A phenylalanine near the C-terminus is the most distinctive residue of this site, sitting in a loop that the starting antibody Fv grips between its heavy and light chains. The target is an ASCH domain-containing protein from Nitrososphaerota.

Target sequence: MLKCLSLRQPYAELVVDGRKIIETRRWNTNFRGKFLIHASKAIDKQSATLLNIDCSKLTKGAVMGLAFLYDVKKYTSKEDFLADKDKHFSINFSAPKYGFLLKGAKKLNKPIPMLGQLGFFDVYHPTFIYC

Starting Fv: VH: EVQLVQSGPELKKPGASVKVSCKASGYTIADYGTNWVRQAPGQGLEWMGWITIQLDELTYADDFKGRFVFSLDTSVSTAYLQISSLKAEDTAVYYCERAYKPPNWGQGTLVTVSS VL: DIQVTQSPSSLSASVGDRVTITCITSTDIKKQLNWYQQKPGKVPKLLISGASKLQPGVPSRFSGSGSGTDFTLTISSLQPEDVATYYCLQGFSSPLTFGQGTKVEIK

The two are predicted to dock like this:
Amino acid sequence: MLKCLSLRQPYAELVVDGRKIIETRRWNTNFRGKFLIHASKAIDKQSATLLNIDCSKLTKGAVMGLAFLYDVKKYTSKEDFLADKDKHFSINFSAPKYGFLLKGAKKLNKPIPMLGQLGFFDVYHPTFIYC
Amino acid sequence: EVQLVQSGPELKKPGASVKVSCKASGYTIADYGTNWVRQAPGQGLEWMGWITIQLDELTYADDFKGRFVFSLDTSVSTAYLQISSLKAEDTAVYYCERAYKPPNWGQGTLVTVSS
Amino acid sequence: DIQVTQSPSSLSASVGDRVTITCITSTDIKKQLNWYQQKPGKVPKLLISGASKLQPGVPSRFSGSGSGTDFTLTISSLQPEDVATYYCLQGFSSPLTFGQGTKVEIK
């Protein structure tokens, strides 16, 4: 089984392109390692507009890549959070906030259609998840 | 039409190596995973593991770690199983199978290891 | 590893009989279980996916049921062409594990 994390577009695209190297969440994790990037069906339209990204051609409702989580940092102030804005692409800070530090991003040639789940979720062997 | 065509039967002596090929047609092998399954004579099916470039996955079941190596050559749409230091207990039919979609099986490759 | 215990290991039944084959897993696997048929000298064929989804072209006398740890393949009326070995496969966790198989014969 591989761990998978669901992100809204355009953030999923930014991760698999290697531009977004910090994923932010309100929760911590002890997980470290390779995981799948799932693009949810939801689009963050405001963020897409601010980032000048056309989401119409972006993958939705599918696993679209993978990355490696090597560490987690805790943001204790808005200043610390905004100092990493170029890495996480977010402007919203509310405690608690954690940054998942990513490397080794890779985009799939052929996305794998799948429903997302909250948090890190397990993806079963492809022989069983294809319907 | 999806097809997997495997290489022909092999007769080998203990200590030799063998490389079984599994040529895929009707799909892009790089976009799918390939399972390997063993069946010793008169015995059941054993999942050996799988390989996929797409998910950067290469997994062997515990009994197949070491002497068994899966590989892909996308330029000729072929998956390979290499077995080194062959033993008599490696005598079996080896199947390749496409993951992801309703499975398509290769026809199987009999590898016989005898002195 | 998830243990898969398939029973019986073999059975002999008459044409028209109801046949039941079971697989029990060591942990909850949800519905992540497939059933395969392997006729003598042939490659395995997927009959049932996701515990209960009948595959295209498979006769309706085949059905699957169960979730969690207990799973059943049923042949409602055994036919001569159903002589085969049947396997379940769990796909919840790597490594994938087959049941040991059930050989079905006609009396």
């Amino acid at each position: 089984m591989l761990k998978c994390l669901s992100l809204r577009q355009p953030y999923a695209e930014l991760v698999v392109d290697g531009r977004k190297i910090i994923e932010t969440r309100r929760w911590n994790t002890n997980f470290r390692g390779k995981f799948l990037i799932h693009a949810s069906k939801a689009i963050d339209k405001q963020s897409a507009t601010l980032l000048n990204i056309d989401c119409s051609k972006l993958t939705k409702g599918a696993v679209m890549g993978l990355a490696f989580l090597y560490d987690v940092k805790k943001y204790t102030s808005k200043e610390d959070f905004l100092a990493d804005k170029d890495k996480h692409f977010s402007i919203n800070f509310s405690a608690p906030k954690y940054g998942f530090l990513l490397k080794g991003a890779k985009k799939l040639n052929k996305p794998i259609p799948m429903l997302g789940q909250l948090g890190f979720f397990d993806v079963y062997h492809p022989t069983f998840i294809y319907c | 039409e999806v097809q997997l065509v495997q290489s022909g039967p092999e007769l080998k002596k203990p200590g030799a190596s063998v490389k079984v090929s599994c040529k895929a047609s009707g799909y892009t092998i790089a976009d799918y995973g390939t399972n390997w399954v063993r069946q010793a004579p008169g015995q059941g099916l054993e999942w050996m593991g799988w390989i996929t470039i797409q998910l950067d996955e290469l997994t062997y079941a515990d009994d197949f770690k070491g002497r068994f190596v899966f590989s892909l050559d996308t330029s000729v749409s072929t998956a390979y199983l290499q077995i080194s230091s062959l033993k008599a207990e490696d005598t079996a039919v080896y199947y390749c199978e496409r993951a992801y979609k309703p499975p398509n099986w290769g026809q199987g490759t009999l590898v016989t290891v005898s002195s | 590893d998830i243990q898969v215990t398939q029973s019986p290991s073999s059975l002999s039944a008459s044409v028209g009989d109801r046949v039941t084959i079971t697989c029990i897993t060591s942990t909850d696997i949800k519905k992540q279980l497939n059933w395969y048929q392997q006729k003598p000298g042939k490659v395995p064929k997927l009959l049932i996916s996701g515990a209960s989804k009948l595959q295209p072209g498979v006769p309706s006398r085949f059905s699957g049921s169960g979730s969690g740890t207990d799973f059943t393949l049923t042949i409602s009326s055994l036919q001569p062409e159903d002589v085969a070995t049947y396997y379940c496969l769990q796909g919840f966790s790597s490594p994938l594990t087959f049941g040991q198989g059930t050989k079905v014969e006609i009396k």

None of these binders has been made or tested, so all structures and binding effects are predictions. Numbering runs sequentially along each chain, not by an antibody scheme. Binder residues are labelled heavy or light, and unlabelled residues are the target's.

At the start, light Gln32, Asn34 and Leu89 surround that phenylalanine, Phe128. Heavy Trp50 lies against His125 and Pro126, while other CDR-H2 residues meet a patch of aliphatic side chains and lysines. Each design is built on and compared with the parent sequence, meaning the best one so far.

Heavy E57L replaces a CDR-H2 glutamate that rests against Leu2 and forms a salt bridge with Lys34. This variant's predicted binding is far weaker than that of the parent sequence. No reliable pose emerges, but leucine cannot pair with a lysine's charge, so the missing salt bridge is a likely cause.

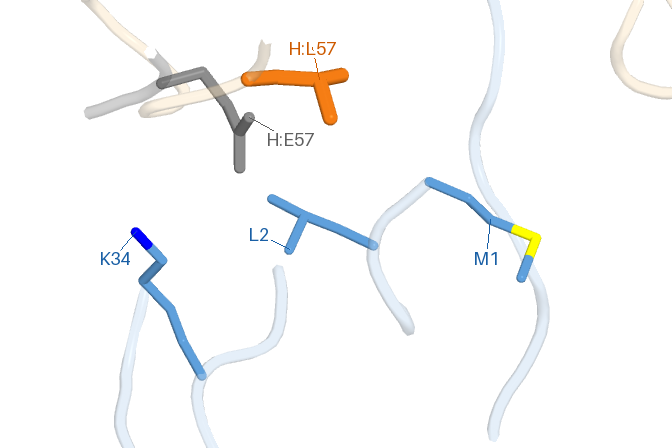
Heavy E57L beside Met1, Leu2 and Lys34, with the old side chain gray, the new one orange and target residues blue. In every panel, a dashed line is a polar contact in that particular model; a bond that most other predictions lack is treated as absent in the text.

Heavy L55F and heavy Y100F change a CDR-H2 leucine touching Leu108 and Ile112 and a CDR-H3 tyrosine touching Ile112 and Pro126. Modelled binding is greatly diminished by the pair. The new contacts are uncertain; either the added bulk or the missing hydroxyl could be responsible.

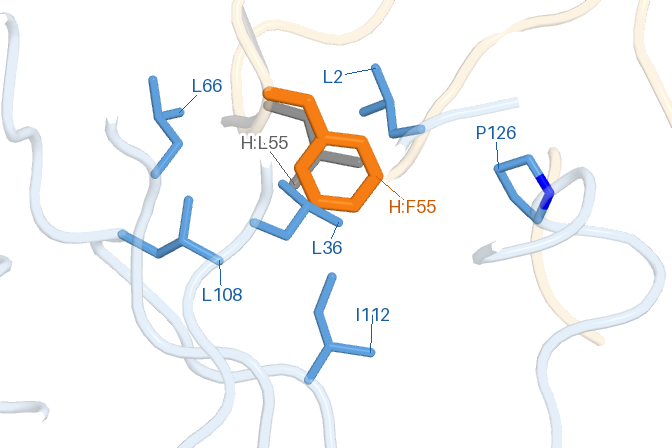
Heavy L55F with nearby target residues, including Leu108 and Ile112.

Heavy Y32R and heavy N35I alter CDR-H1, where the tyrosine hydrogen-bonds to Lys110 and the asparagine to His125 and Thr127. Incorporating both is expected to reduce affinity sharply. Without a dependable pose, chemistry offers two suspects: arginine may repel Lys110, and isoleucine cannot make the amide's hydrogen bonds.

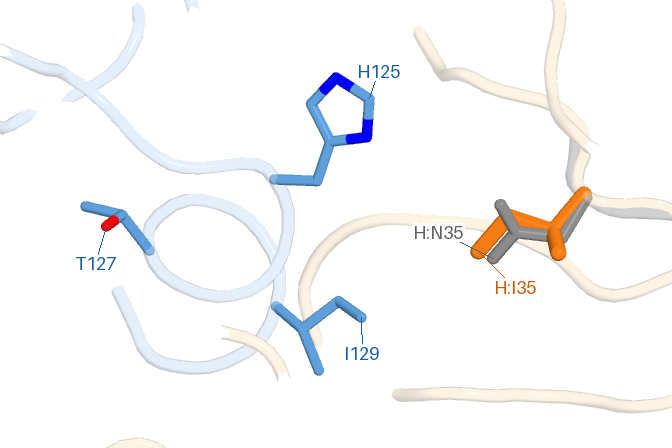
Heavy N35I near His125, Thr127 and Ile129.

Light Q90F changes a CDR-L3 glutamine that only grazes Phe128. The model suggests that this leaves affinity far lower than before. The binder cannot be placed with confidence, and so slight a contact explains little. Glutamine here often supports the CDR-L3 conformation, which a phenyl ring might disturb.

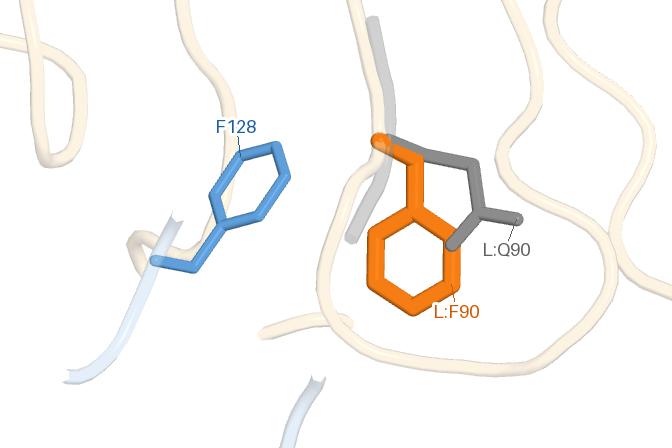
Light Q90F near Phe128, with the variant overlaid on the earlier design's pose.

Next door, light G91S adds a side chain where glycine brushes Tyr124, His125 and Phe128. Following this mutation, the Fv is predicted to bind more weakly. The serine just reaches Tyr124, while light Gln32 loses its packing against Tyr124 and light Asn34 against Phe128. Even a small side chain may crowd this loop.

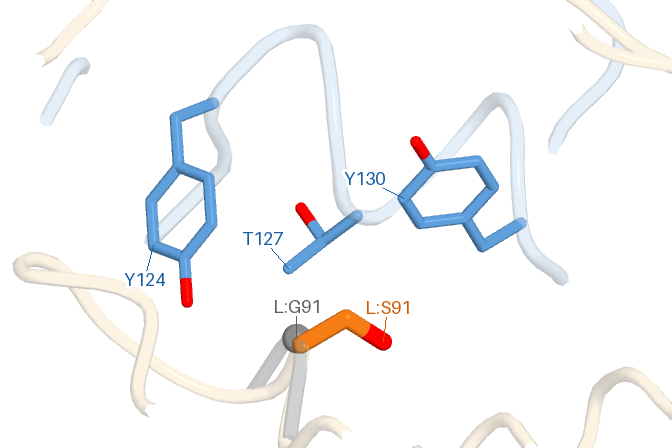
Light G91S with Tyr124, Thr127 and Tyr130, the old binder overlaid on the new pose.

Heavy D31N and heavy D56W remove two acids, the first lying against Lys110 and the second hydrogen-bonding to Lys34 through its backbone. This variant's computed binding is much weaker than the parent sequence's. No trustworthy structure results. Losing negative charge beside lysines could hurt, as could the bulky indole.

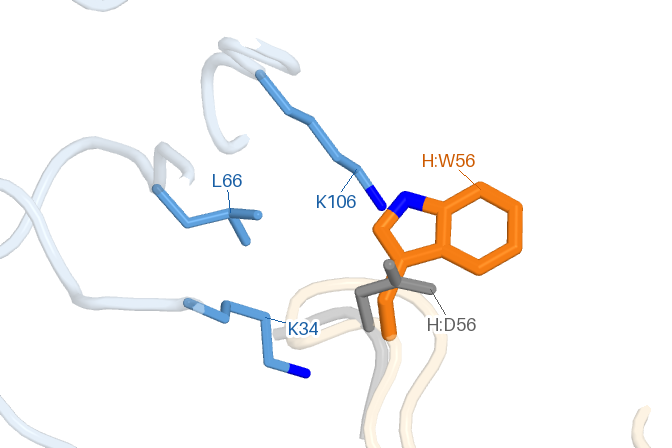
Heavy D56W near Lys34, Leu66 and Lys106, overlaid on the earlier design's pose.

Heavy N35L replaces the hydrogen-bond partner of His125 and Thr127, and light G91T replaces the glycine skimming Tyr124, His125 and Phe128. Predicted binding is severely diminished, and the pose is unresolved. Neither mutation is isolated, but the result fits a need for the amide at heavy 35 and for space at light 91.

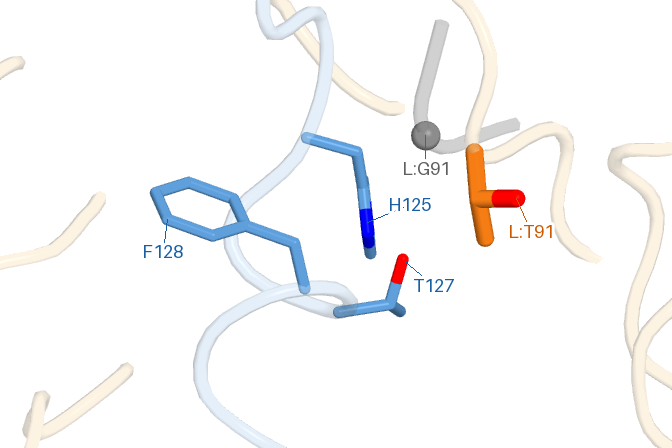
Light G91T beside His125, Thr127 and Phe128.

Light N34E and light S93L change a CDR-L1 asparagine against Phe128 and a CDR-L3 serine in marginal contact with Met1. Incorporating them is expected to reduce affinity. The glutamate keeps Phe128 and hydrogen-bonds to Tyr130, and the leucine settles against Met1, but heavy Glu57 loses Leu2. Partly burying a charge may cost more than the new contacts repay.

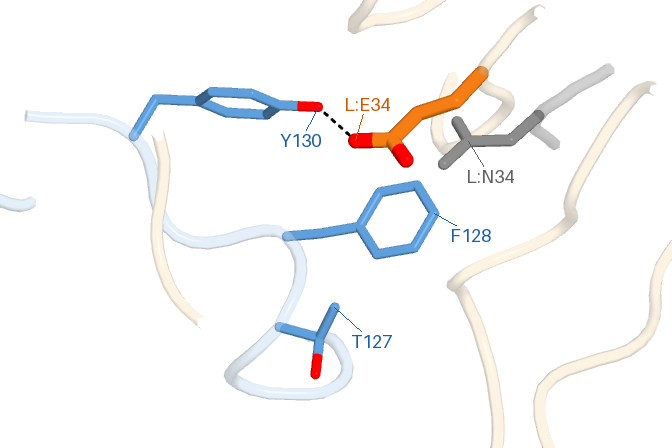
Light N34E with Thr127, Phe128 and Tyr130.

Heavy A99H enlarges a CDR-H3 alanine that lightly touches His125, Pro126 and Thr127, while light F92K removes a CDR-L3 ring resting on Tyr124. The model puts affinity far lower than before and gives no convincing pose. Histidine may be too large, or lysine a poor substitute for aromatic packing.

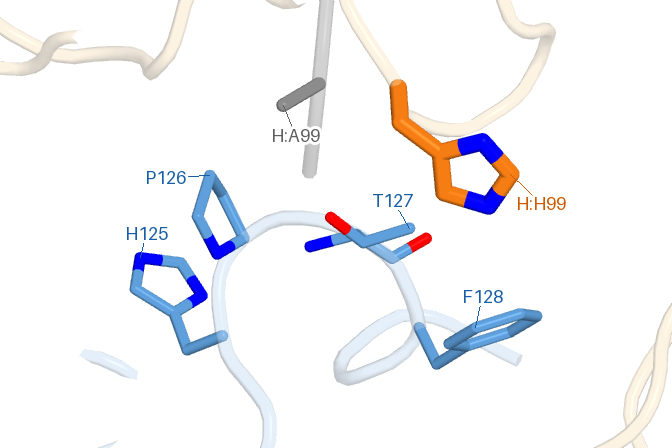
Heavy A99H beside the target stretch from His125 to Phe128.

Heavy Y100F now appears alone, removing the hydroxyl from the ring against Ile112 and Pro126. Following this change, the Fv is predicted to bind more weakly. Phenylalanine keeps both contacts and adds a main-chain hydrogen bond with Pro126, but heavy Lys101 loses Tyr130. The hydroxyl may help position CDR-H3. The earlier pairing fares worse still, suggesting that heavy L55F carries its own penalty.

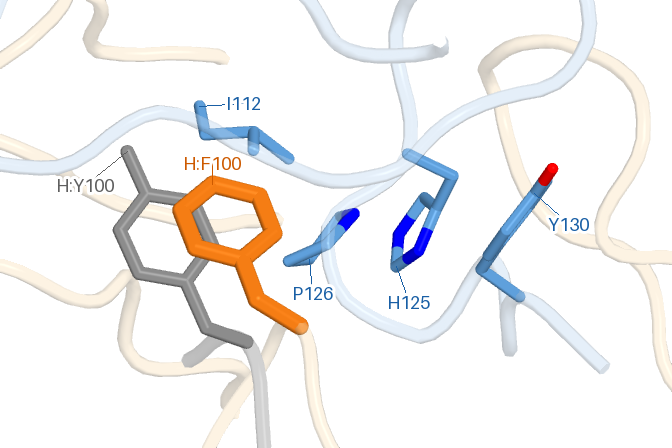
Heavy Y100F with Ile112, His125, Pro126 and Tyr130.

Heavy A99T and heavy P103L change the alanine skimming His125 through Thr127 and a CDR-H3 proline with no lasting target contact. This variant's predicted binding is stronger than the parent sequence's. The threonine packs against Pro126 and hydrogen-bonds through its backbone to Thr127, which the leucine also contacts. CDR-H3 probably fits the target loop more closely, though the credit cannot be divided. Both mutations are carried forward.

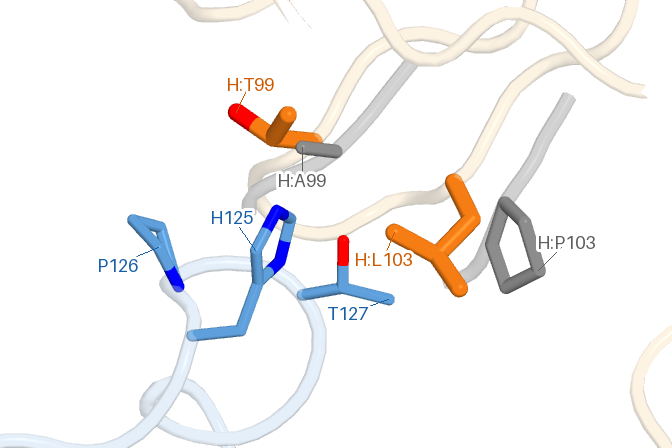
Heavy A99T and heavy P103L beside His125, Pro126 and Thr127.

Light F92W enlarges a ring that touches both Met1 and Tyr124 in the updated parent sequence. Computed binding is diminished by it. Tryptophan keeps Tyr124 but loses Met1, while heavy Gln54 gains Ile112. The ring's shape seems to matter as well as its aromatic character.

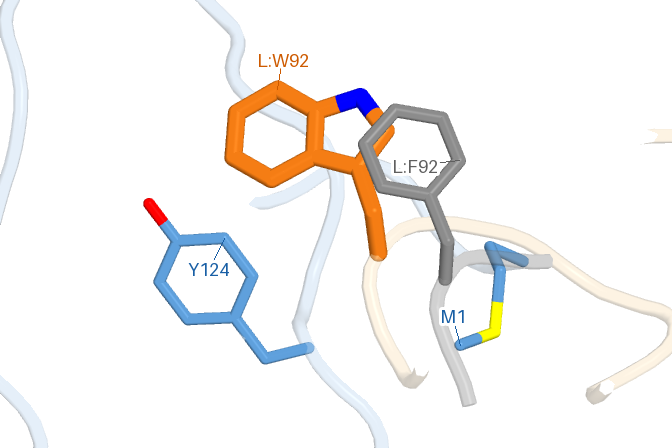
Light F92W with Met1 and Tyr124.

Heavy I53D puts an acid at a CDR-H2 position whose backbone hydrogen-bonds to Lys106. Incorporating it is expected to reduce affinity. That bond persists, no salt bridge appears, and heavy Gln54 gains Ile112, so the contacts do not explain the drop.

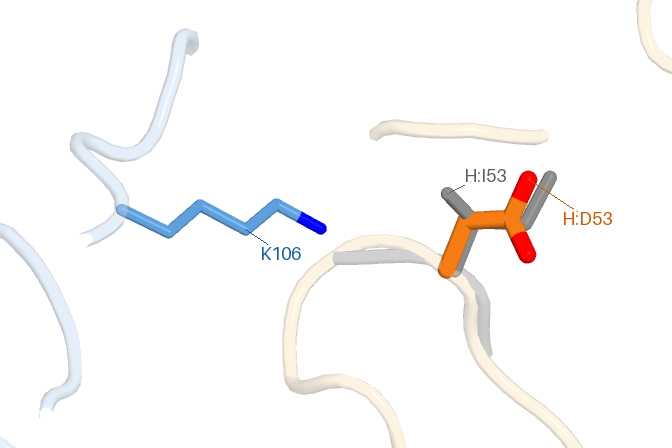
Heavy I53D beside Lys106.

Heavy Y100G removes the ring now lying against Ile112, Pro126 and Tyr130, and light K53R changes a CDR-L2 lysine that touches Cys131 and hydrogen-bonds to its backbone. The model suggests that affinity ends up lower. Arginine preserves the Cys131 interactions, whereas glycine makes only glancing contacts and heavy Thr99 loses its hydrogen bonds to Thr127. Lost ring packing is a plausible cause, though the mutations are not separated.

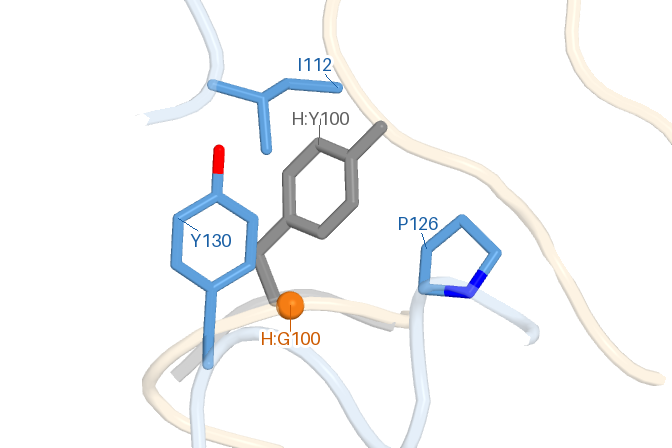
Heavy Y100G with Ile112, Pro126 and Tyr130.

Heavy I53L and heavy D56Q change residues whose backbones hydrogen-bond to Lys106 and Lys34, respectively; the aspartate now also forms a salt bridge with Lys106. Following these mutations, the Fv is predicted to bind more weakly. Glutamine keeps the Lys34 bond and contacts Leu66, but the salt bridge is gone and leucine scarcely reaches Lys106. A looser hold on that lysine may be the reason.

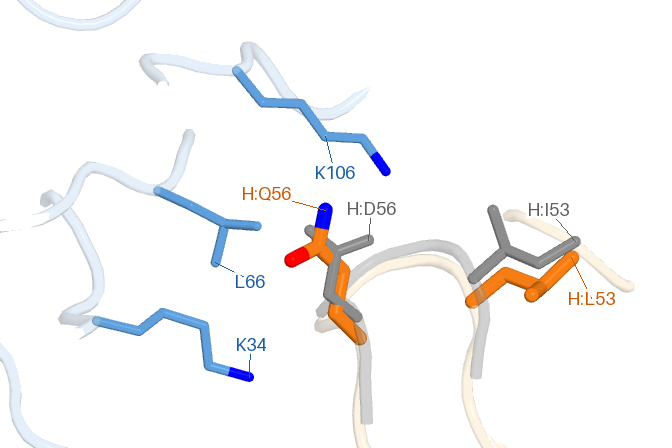
Heavy D56Q and heavy I53L near Lys34, Leu66 and Lys106.

Heavy T52D replaces a CDR-H2 threonine that makes no consistent contact with the target. This variant's modelled binding is stronger than the parent sequence's, and the mutation is kept. The aspartate has no stable contact either. Elsewhere, heavy Tyr100 gains a main-chain hydrogen bond with Pro126, light Gln32 bonds to the Phe128 backbone and light Leu96 packs against Phe128, while heavy Thr99 loses its Thr127 bonds. The benefit looks indirect, perhaps through loop shape or longer-range attraction to the lysines.

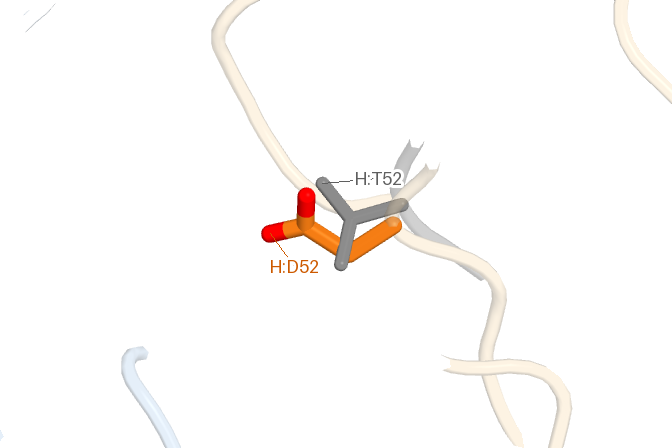
Heavy T52D, with no target residue close enough to draw.

Light L89H changes a CDR-L3 leucine packed against Phe128. Predicted binding is greatly diminished by it. Histidine makes no sustained contact, and the pose shifts. Heavy Tyr32 gains Lys110 and light Ser93 gains Tyr124, but heavy Asn35 loses its Thr127 bond and heavy Tyr100 loses its Pro126 bond and Ile129 contact. Phe128 apparently needs a nonpolar partner here.

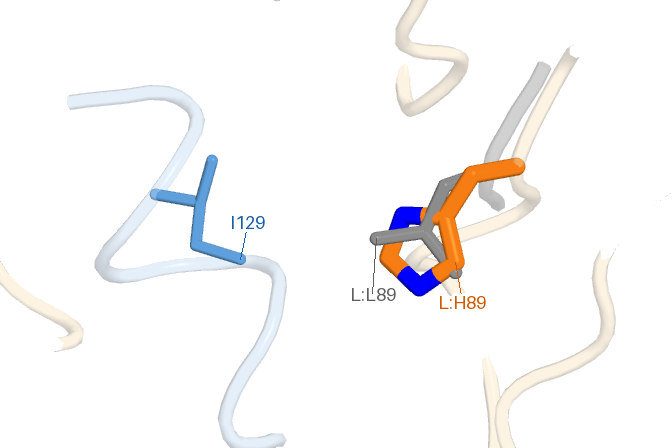
Light L89H with Ile129, the old binder overlaid on the new pose.

The best design overall carries heavy T52D, A99T and P103L. It is predicted to bind far better than the starting Fv, with a confidently modelled interface.

Final Fv: VH: EVQLVQSGPELKKPGASVKVSCKASGYTIADYGTNWVRQAPGQGLEWMGWIDIQLDELTYADDFKGRFVFSLDTSVSTAYLQISSLKAEDTAVYYCERTYKPLNWGQGTLVTVSS VL: DIQVTQSPSSLSASVGDRVTITCITSTDIKKQLNWYQQKPGKVPKLLISGASKLQPGVPSRFSGSGSGTDFTLTISSLQPEDVATYYCLQGFSSPLTFGQGTKVEIK

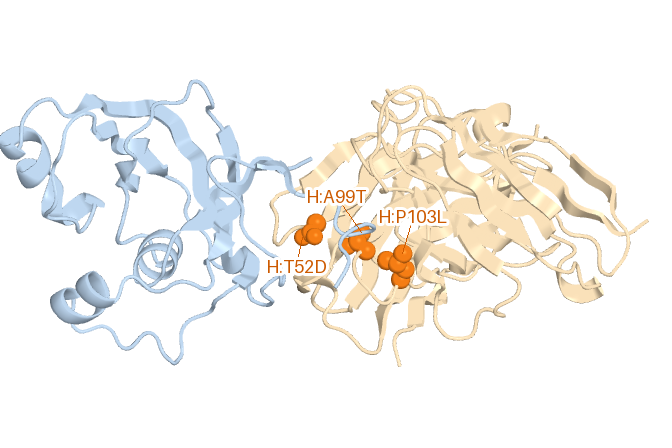
The whole final complex, with the target pale blue, the binder pale orange and side chains that differ from the start as orange spheres.

Around Tyr124 and Phe128, the predictions favor a snug light-chain surface, with nonpolar leucine at light 89, glycine at light 91, phenylalanine at light 92 and light Gln90 left in place. Along His125 to Thr127, they favor a hydrogen-bonding asparagine at heavy 35, tyrosine at heavy 100, and heavy Thr99 together with heavy Leu103. Heavy Trp50 also packs here but is never varied.

For CDR-H2, they favor leucine at heavy 55 against Leu108 and Ile112, with acids around it: heavy Glu57 for Lys34, probably heavy Asp56 for Lys106, and heavy Asp52 acting indirectly. They argue against removing those acids, adding one at heavy 53, enlarging light 91 or 92, or making light 89 polar. Extra contacts alone do not ensure better predicted binding, so judge each mutation by what happens across the whole interface.